Substitutions in a minibinder against a Streptomyces cupin

Target, a cupin from Streptomyces: MFRLLRSTGTPSSPTGSRELCAWRGEIPAGTRAPAHTVNREEIFHLLSGELLITLEGTTHRVTAGDTVIINPGATLAVENPATEVAVSWVTTSRGLEATLADGTRVVPPWAN

Starting binder: DLSVEEKIDNAIPEISELVPEVAAEYDSPEEIEKELKKKVEKVLDRRVGGDQGLTVIVQAKSKDLILITIIDKDGNFYNYIFFYQD

Here is the predicted structure of the unmutated complex.
């Protein structure tokens, strides 16, 4: 079954932030997103719902109001095992790229 | 009166059905990107309006991971990551 992650916002340049990017992300119930690494520090603030976030093999339960810092190169996997959508605010530096376990690179337009 | 964002959101269920259909029909990421972009543009022309200046970017990383980015004329982005989950 295909799952849908939604994120919305404005590009970081030229009229906005020069170095930072931020967006609102929505993670549907039952989502198990692919594990990946990122090349930039990422701050993940949960606005509502709950998530299981696995960092470098250790799983953390994250609830509304919690903040997670993801260092560059750390392996990240996100799961929403709950019944409601999880809503987050994500901040990173311009130039973010994700690399999946098989080496696939994802260059999100909204972070570049 | 619906905003561009609301019209885009209303189009997403139809676009979501296109993703697995196109991914199953074509073997190469390049073909998936090309065909999905065309089909998504047609849905958006109909449901949102061809005069709204929407830009569609499709990135097919595999048959199981497809990113669709819609950008409006004001630079707002609406990103949709479709991935296969057992």
């Amino acid at each position: 079954m295909f799952r849908l992650l939604r994120s919305t916002g404005t590009p970081s340049s030229p009229t906005g932030s020069r170095e930072l990017c931020a967006w609102r992300g929505e993670i549907p119930a039952g989502t198990r997103a692919p594990a990946h690494t990122v090349n930039r520090e990422e701050i993940f603030h949960l606005l509502s719902g709950e998530l299981l976030i696995t960092l470098e093999g250790t799983t953390h339960r994250v609830t509304a109001g919690d903040t997670v810092i993801i260092n560059p190169g750390a392996t990240l996997a996100v799961e929403n095992p709950a019944t409601e959508v999880a809503v987050s605010w994500v901040t990173t530096s311009r130039g973010l790229e994700a690399t999946l376990a098989d080496g696939t690179r994802v260059v999100p337009p909204w972070a570049n | 009166d619906l905003s561009v964002e609301e019209k885009i959101d209303n189009a997403i269920p139809e676009i979501s059905e296109l993703v697995p259909e196109v991914a199953a029909e074509y073997d190469s990421p390049e073909e998936i990107e090309k065909e999905l972009k065309k089909k998504v543009e047609k849905v958006l022309d109909r449901r949102v309006g061809g005069d709204q200046g929407l830009t569609v970017i499709v990135q097919a990383k595999s048959k199981d991971l497809i990113l669709i980015t819609i950008i409006d004329k004001d630079g707002n982005f609406y990103n949709y990551i479709f991935f296969y989950q057992d």

Every structure and binding effect described here is predicted by computation; none is measured in a laboratory.

Step 1. Q: On binder strand 3, F77 lies against target T8 to P11 and W110, and F82 against target F2 and L4. Can you help me understand how F77N with F82Y affects recognition of the target? A: Predicted recognition improves, and this variant becomes the parent sequence for what follows. N77 keeps its backbone pairing with target G9 and adds hydrogen bonds to the G9 and T10 backbone, while Y82 keeps the same partners. Binder I57 and T69 now reach target P109, and binder Q59 bonds to target V107. A small amide may suit this loop, though neither substitution is tested alone.

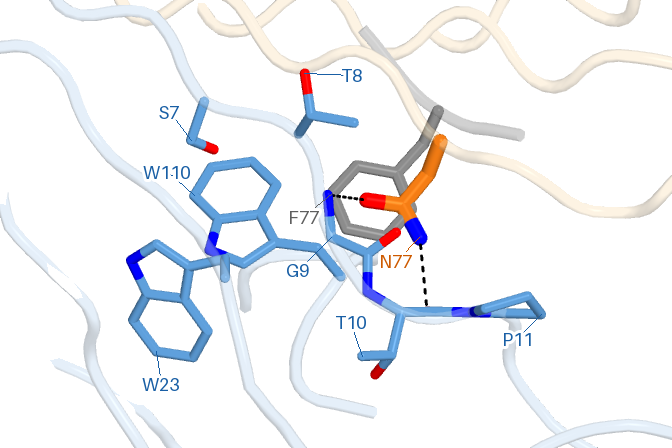
F77N near target G9, T10 and W110, with the old side chain gray, the new one orange and target residues blue. In every panel, a dashed line is a polar contact in that particular model; a bond that most other predictions lack is treated as absent in the text.

Step 2. Q: Binder K61 (strand 1) meets target T104 to V106, T69 (strand 2) meets target P109, and Q85 (strand 3) meets target M1, R3 and G30 to R32. Rate K61D, T69M and Q85W together: helps, hurts, or neutral? A: Hurts badly, by prediction, so the parent sequence stays. No reliable complex emerges to show why. Reversed charge or added bulk could be responsible.

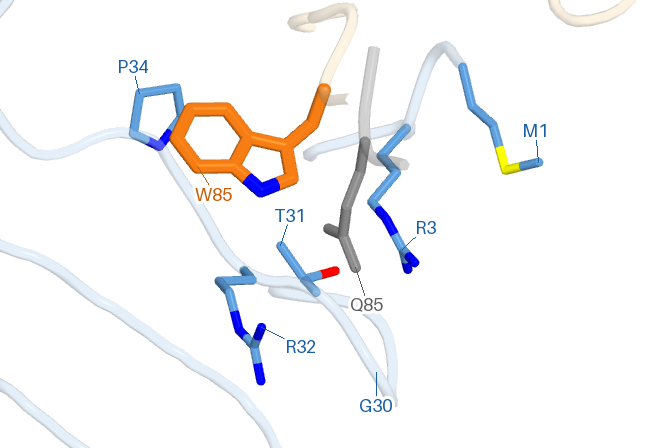
Q85W beside target M1, R3 and G30 to R32.

Step 3. Q: Binder T69 touches target P109; on strand 3, Y78 touches target T8 and Y80 touches target L4 and R6. How does the T69I, Y78L, Y80R variant compare with the parent sequence in affinity? A: It falls far short in predicted affinity and is dropped. Its placement is uncertain, so repulsion between binder R80 and target R6 is only one possibility.

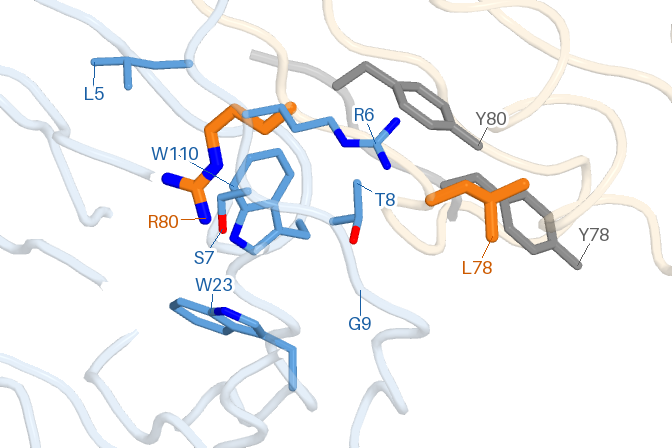
Y80R and Y78L along target L5 to G9.

Step 4. Q: Binder D9 (helix 1) forms a salt bridge with target R6, F83 (strand 3) nestles among target R3, L5 and T31 to P34, and the backbone of binder loop residue D86 bonds to target R32. Is the D9L, F83S, D86T variant stronger or weaker than the parent sequence? A: Much weaker as modelled, with no dependable bound structure, and it is discarded. Leucine cannot form a salt bridge and serine offers little nonpolar surface, so either may contribute.

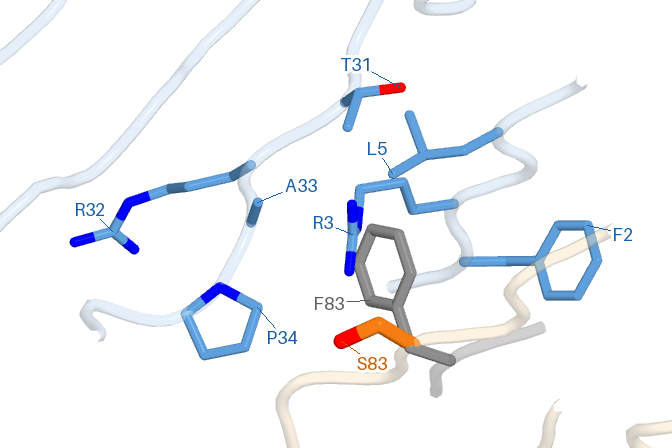
F83S among target R3, L5 and T31 to P34.

Step 5. Q: Binder V19 (helix 1) grazes target F2, and binder Y82 rests against target F2 and L4. Claim: the V19A, Y82R variant and the parent sequence bind about equally. True or false? A: False; the variant is predicted to bind far worse and is not kept. Its contacts cannot be trusted, but a smaller side chain and a new charge plausibly suit this hydrophobic patch poorly.

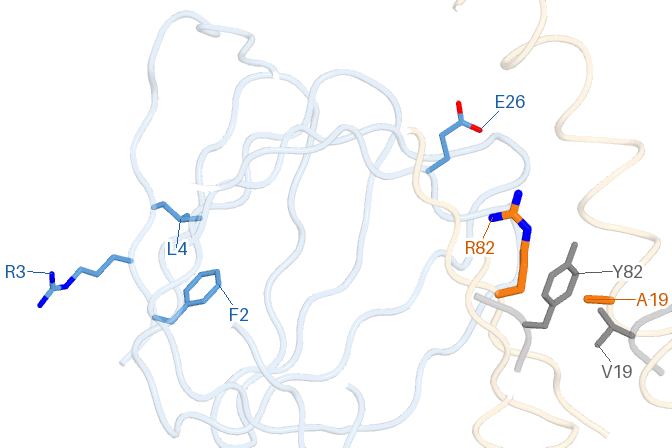
Y82R and V19A near target F2 and L4.

Step 6. Q: On binder helix 1, I12 skims target L4 and R6, and P20 contacts target F2; binder N77 bonds to target G9 and T10. Do I12L, P20V and N77Q together favour or disfavour binding? A: They disfavour predicted binding, and the parent sequence stands. All three new residues make only glancing contact. Binder A23 reaches target F2, but binder I57 and T69 leave target P109. The longer amide at 77 loses the hydrogen bonds, which may account for part of the decline.

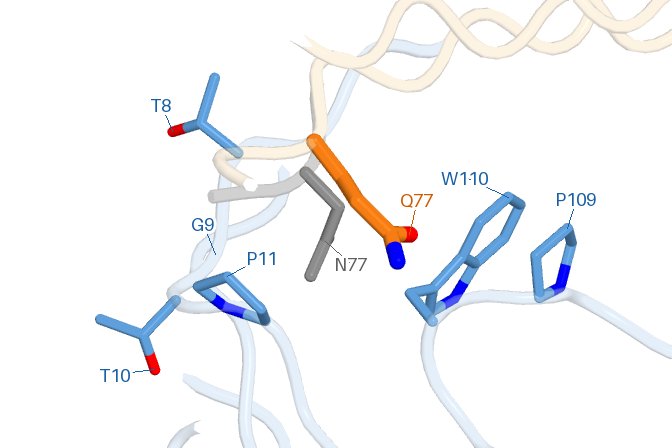
N77Q beside target T8 to P11, P109 and W110.

Step 7. Q: Binder N79 (strand 3) hydrogen-bonds to target S7 and leans on target W110, while binder Y82 covers target F2 and L4. What do N79K and Y82F do to recognition? A: Predicted recognition suffers greatly, and both are dropped. No clear binding arrangement is found. Since F82 is accommodated in the starting binder, the long, charged lysine is the likelier cause.

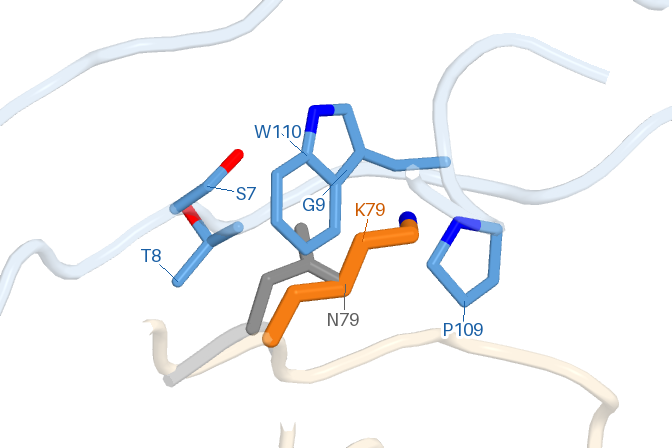
N79K near target S7 and W110.

Step 8. Q: Binder P20 touches target F2, and binder I57 (strand 1) touches target P109. How would you rate P20K with I57K: helpful, harmful, or neutral? A: About neutral in the prediction, so the parent sequence stays. K20 still meets target F2, joined by binder A23. Binder K57 and Q59 lose target P109, and binder N79 loses a bond to target S7. These contacts may be dispensable, or gains may offset losses.

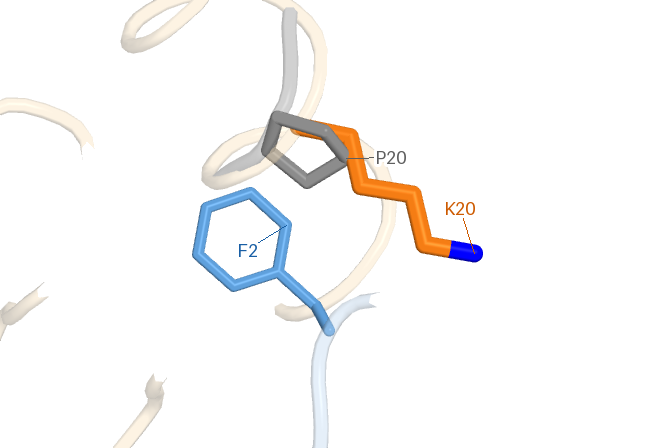
P20K beside target F2.

Step 9. Q: Binder loop residue K63 brushes target F2, L67 (strand 2) contacts target V106 and W110, and F83 sits among target R3, L5 and T31 to P34. How does the affinity of the K63R, L67I, F83Y variant compare with that of the parent sequence? A: Its computed affinity is far lower, and it is rejected. There is no trustworthy complex to inspect, but even altered branching or an added hydroxyl may disturb a close fit.

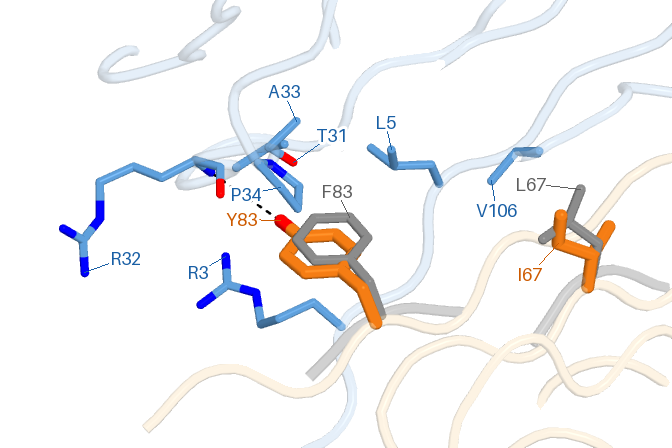
F83Y and L67I near target L5, T31 to P34 and V106.

Step 10. Q: Binder I12 lightly contacts target L4 and R6; binder Q59 (strand 1) bonds to the target V107 backbone and touches target P109. Do I12M and Q59S make a stronger or weaker binder? A: Weaker, by prediction, and neither is carried forward. Neither new residue holds a lasting contact. Binder N79 settles against target S7, but binder K61 loses its bond to target R105 and binder L67 leaves target V106. Serine may be too short to hold this edge of the site.

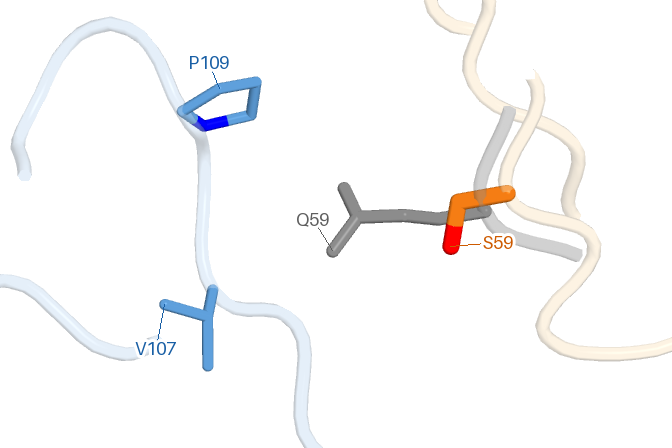
Q59S opposite target V107 and P109.

Step 11. Q: Binder V19 grazes target F2, L67 contacts target V106 and W110, and I81 (strand 3) pairs with the target L5 backbone and touches target W110. True or false: V19K, L67A and I81V together leave binding about equal? A: False; modelled binding is far worse, and the parent sequence remains. The bound structure is unresolved, although trimming L67 could leave a gap, and K19 introduces charge near a hydrophobic patch.

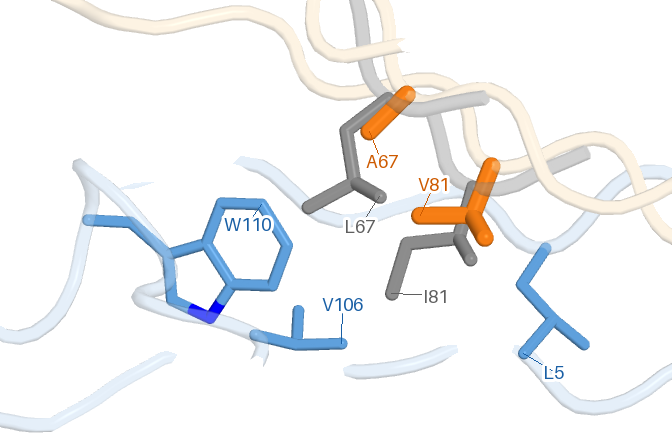
I81V and L67A near target L5, V106 and W110.

Step 12. Q: Binder N79 bonds to both the backbone and side chain of target S7 and touches target W110. Would you say N79G favours or disfavours binding? A: It favours predicted binding and joins the parent sequence. G79 keeps only the backbone pairing with target S7. Binder Q59 also leaves target P109, binder L67 leaves target W110, and binder N77 loses a bond to target G9. These losses do not explain the gain; perhaps removing the side chain relieves crowding near target W110.

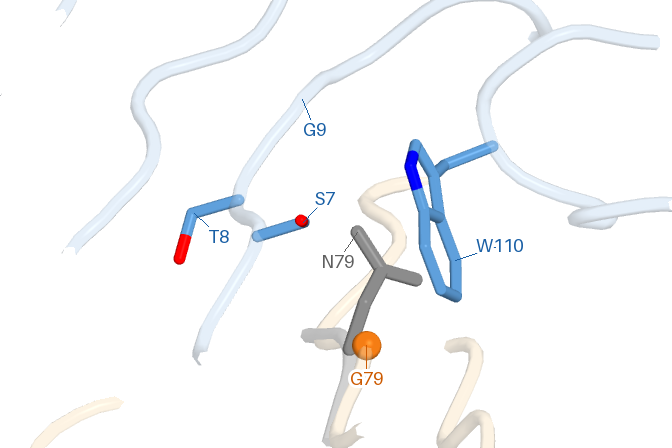
N79G beside target S7 and W110.

Step 13. Q: Binder Y80 lies against target L4 and R6, and binder I81 against target L5 and W110. I wonder how Y80L with I81Q affects recognition? A: Predicted recognition looks essentially the same, and the pair is not adopted. L80 retains target L4, Q81 keeps only its backbone bond to target L5, and binder L67 regains target W110. Backbone pairing may matter more here than the particular side chains.

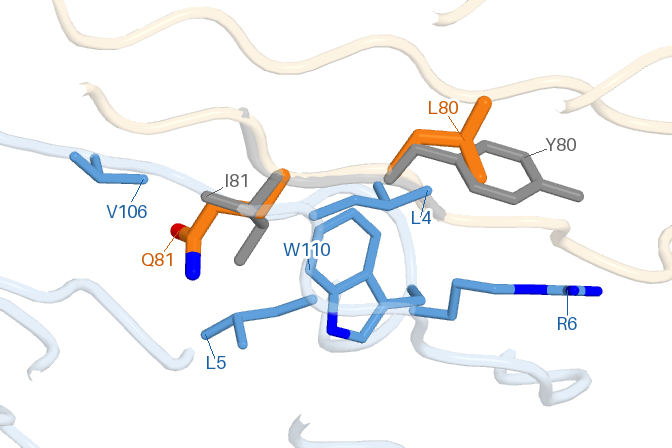
I81Q and Y80L near target L4 to R6 and W110.

Step 14. Q: Binder L67 touches target V106, and binder Y84 (strand 3) covers target M1 and F2. Rate L67E with Y84E: helps, hurts, or neutral? A: Hurts severely, as computed, so both are discarded. E67 contacts target W110 instead, while E84 touches target F2 and bonds to the target M1 backbone. Bonds from binder Q59 to target V107 and binder D86 to target R32 disappear. Placing carboxylates against nonpolar surfaces is probably costly, since they must shed water.

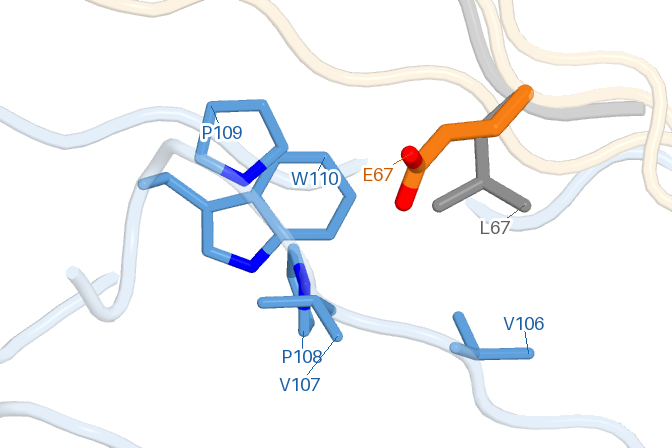
L67E beside target V106 to W110.

Step 15. Q: Binder P20 rests on target F2. How does the P20S variant compare with the parent sequence in affinity? A: It matches closely in predicted affinity, and the parent sequence stays. S20 only brushes target F2, but binder A23 now contacts that ring and binder Y84 bonds to the target M1 backbone. Neighbours seem able to make up for the proline.

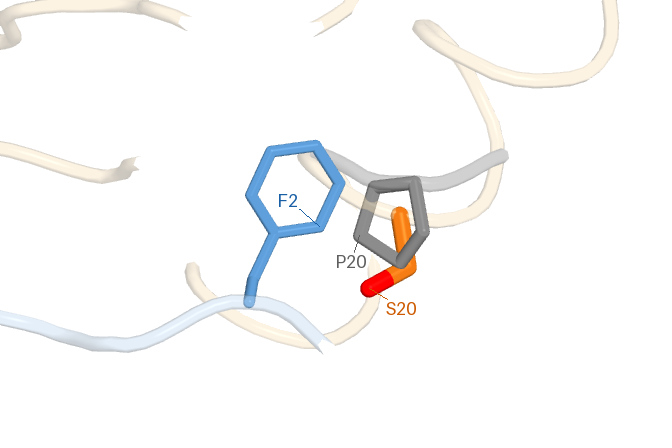
P20S next to target F2.

Step 16. Q: Binder Y84 lies over target M1 and F2. Is the Y84W variant stronger or weaker than the parent sequence? A: Neither; predicted binding is about on par, and Y84 stays. W84 touches the same target residues, suggesting that tyrosine already supplies enough aromatic surface.

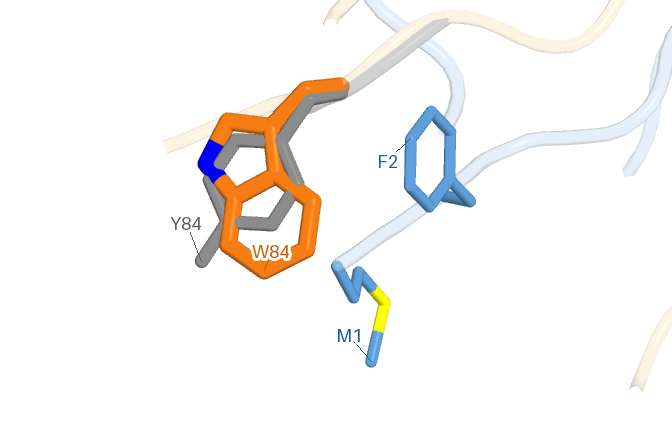
Y84W against target M1 and F2.

Step 17. Q: Binder Y84 covers target M1 and F2. Binder Q85 pairs with target M1, touches target R3, T31 and R32, and bonds to the target G30 and R32 backbone. Claim: Y84L with Q85V leaves binding about equal. True or false? A: False; predicted binding is worse, and the pair is dropped. L84 keeps its partners. V85 holds target M1 and R3 but loses the loop, and binder D86 releases target R32. Valine's inability to form side-chain hydrogen bonds probably contributes.

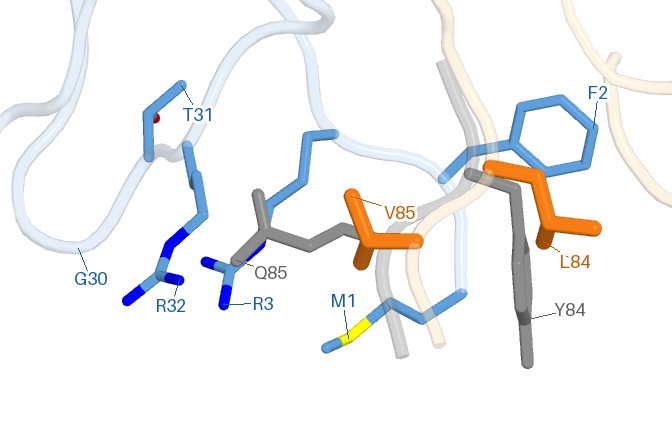
Q85V and Y84L near target M1 to R3 and G30 to R32.

Step 18. Q: Binder T69 sits against target P109. Does T69N favour or disfavour binding? A: It strongly disfavours predicted binding, so T69 stays. N69 still touches target P109, and the only contact lost is between binder D86 and target R32, which hardly explains so large a fall. Threonine's small, branched shape and hydroxyl may together suit this strand position.

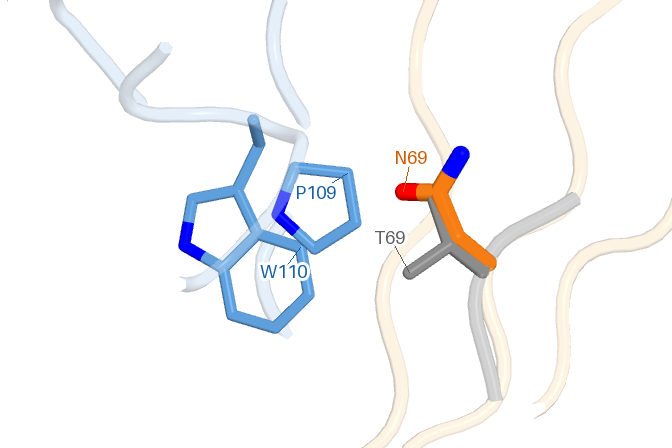
T69N beside target P109 and W110.

Step 19. Q: Binder E17 (helix 1) has no lasting target contact, Y80 touches target L4 and R6, and F83 meets target R3, L5 and T31 to P34. Can you tell me how E17Q, Y80L and F83L affect recognition? A: Predicted recognition improves, and all three are kept. Q17 still lacks a steady partner, L80 touches target L4, and L83 pairs with the target R3 backbone while contacting target A33 and P34. Leucine may fit this loop more comfortably than a ring, but the contacts do not show which substitution is responsible.

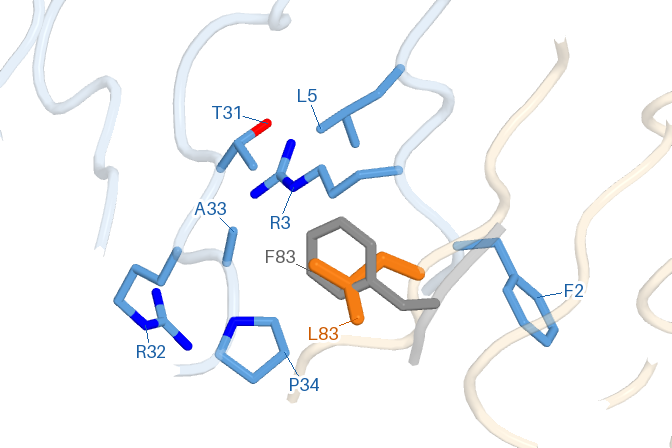
F83L among target R3, L5, A33 and P34.

The best design carries E17Q, F77N, N79G, Y80L, F82Y and F83L. It is predicted to bind far better than the starting binder, with a confidently modelled interface.

Final sequence: DLSVEEKIDNAIPEISQLVPEVAAEYDSPEEIEKELKKKVEKVLDRRVGGDQGLTVIVQAKSKDLILITIIDKDGNNYGLIYLYQD

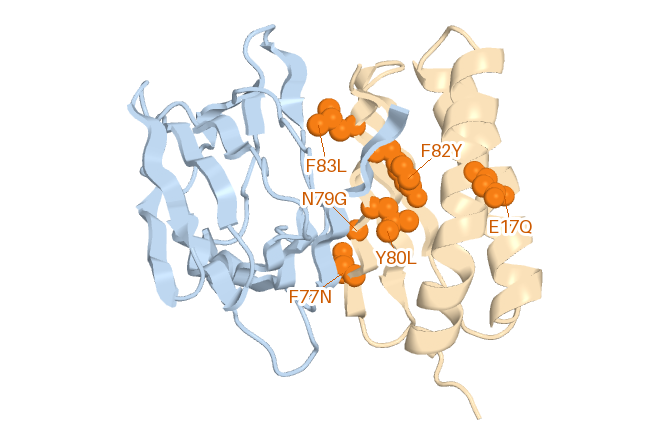
The whole final complex, with the target pale blue, the binder pale orange and side chains that differ from the start as orange spheres.

What does this target want from a binder? The predictions favour a strand that pairs with its N-terminal segment, the backbones of binder positions 77, 79, 81, 83 and 85 bonding to target G9, S7, L5, R3 and M1. Along that binder strand they favour glycine at 79, the only gain shown by a lone substitution. With support from combined substitutions, they also favour asparagine at 77, leucine at 80 and 83, and a glutamine at 85 that can bond to the target's G30 to R32 loop. Aromatic side chains at binder 82 and 84 cover target M1, F2 and L4.

Around that strand, the favoured binder keeps T69 against target P109, L67 against target V106, K61 beside target T104 to V106, and D9 paired with target R6. Binder position 20 tolerates serine, and 84 tolerates tryptophan. The predictions argue most directly against asparagine at binder 69. Less certainly, because these come with other substitutions, they argue against charges at binder 67, 79, 80, 82 and 84, serine at 59, and serine or tyrosine at 83.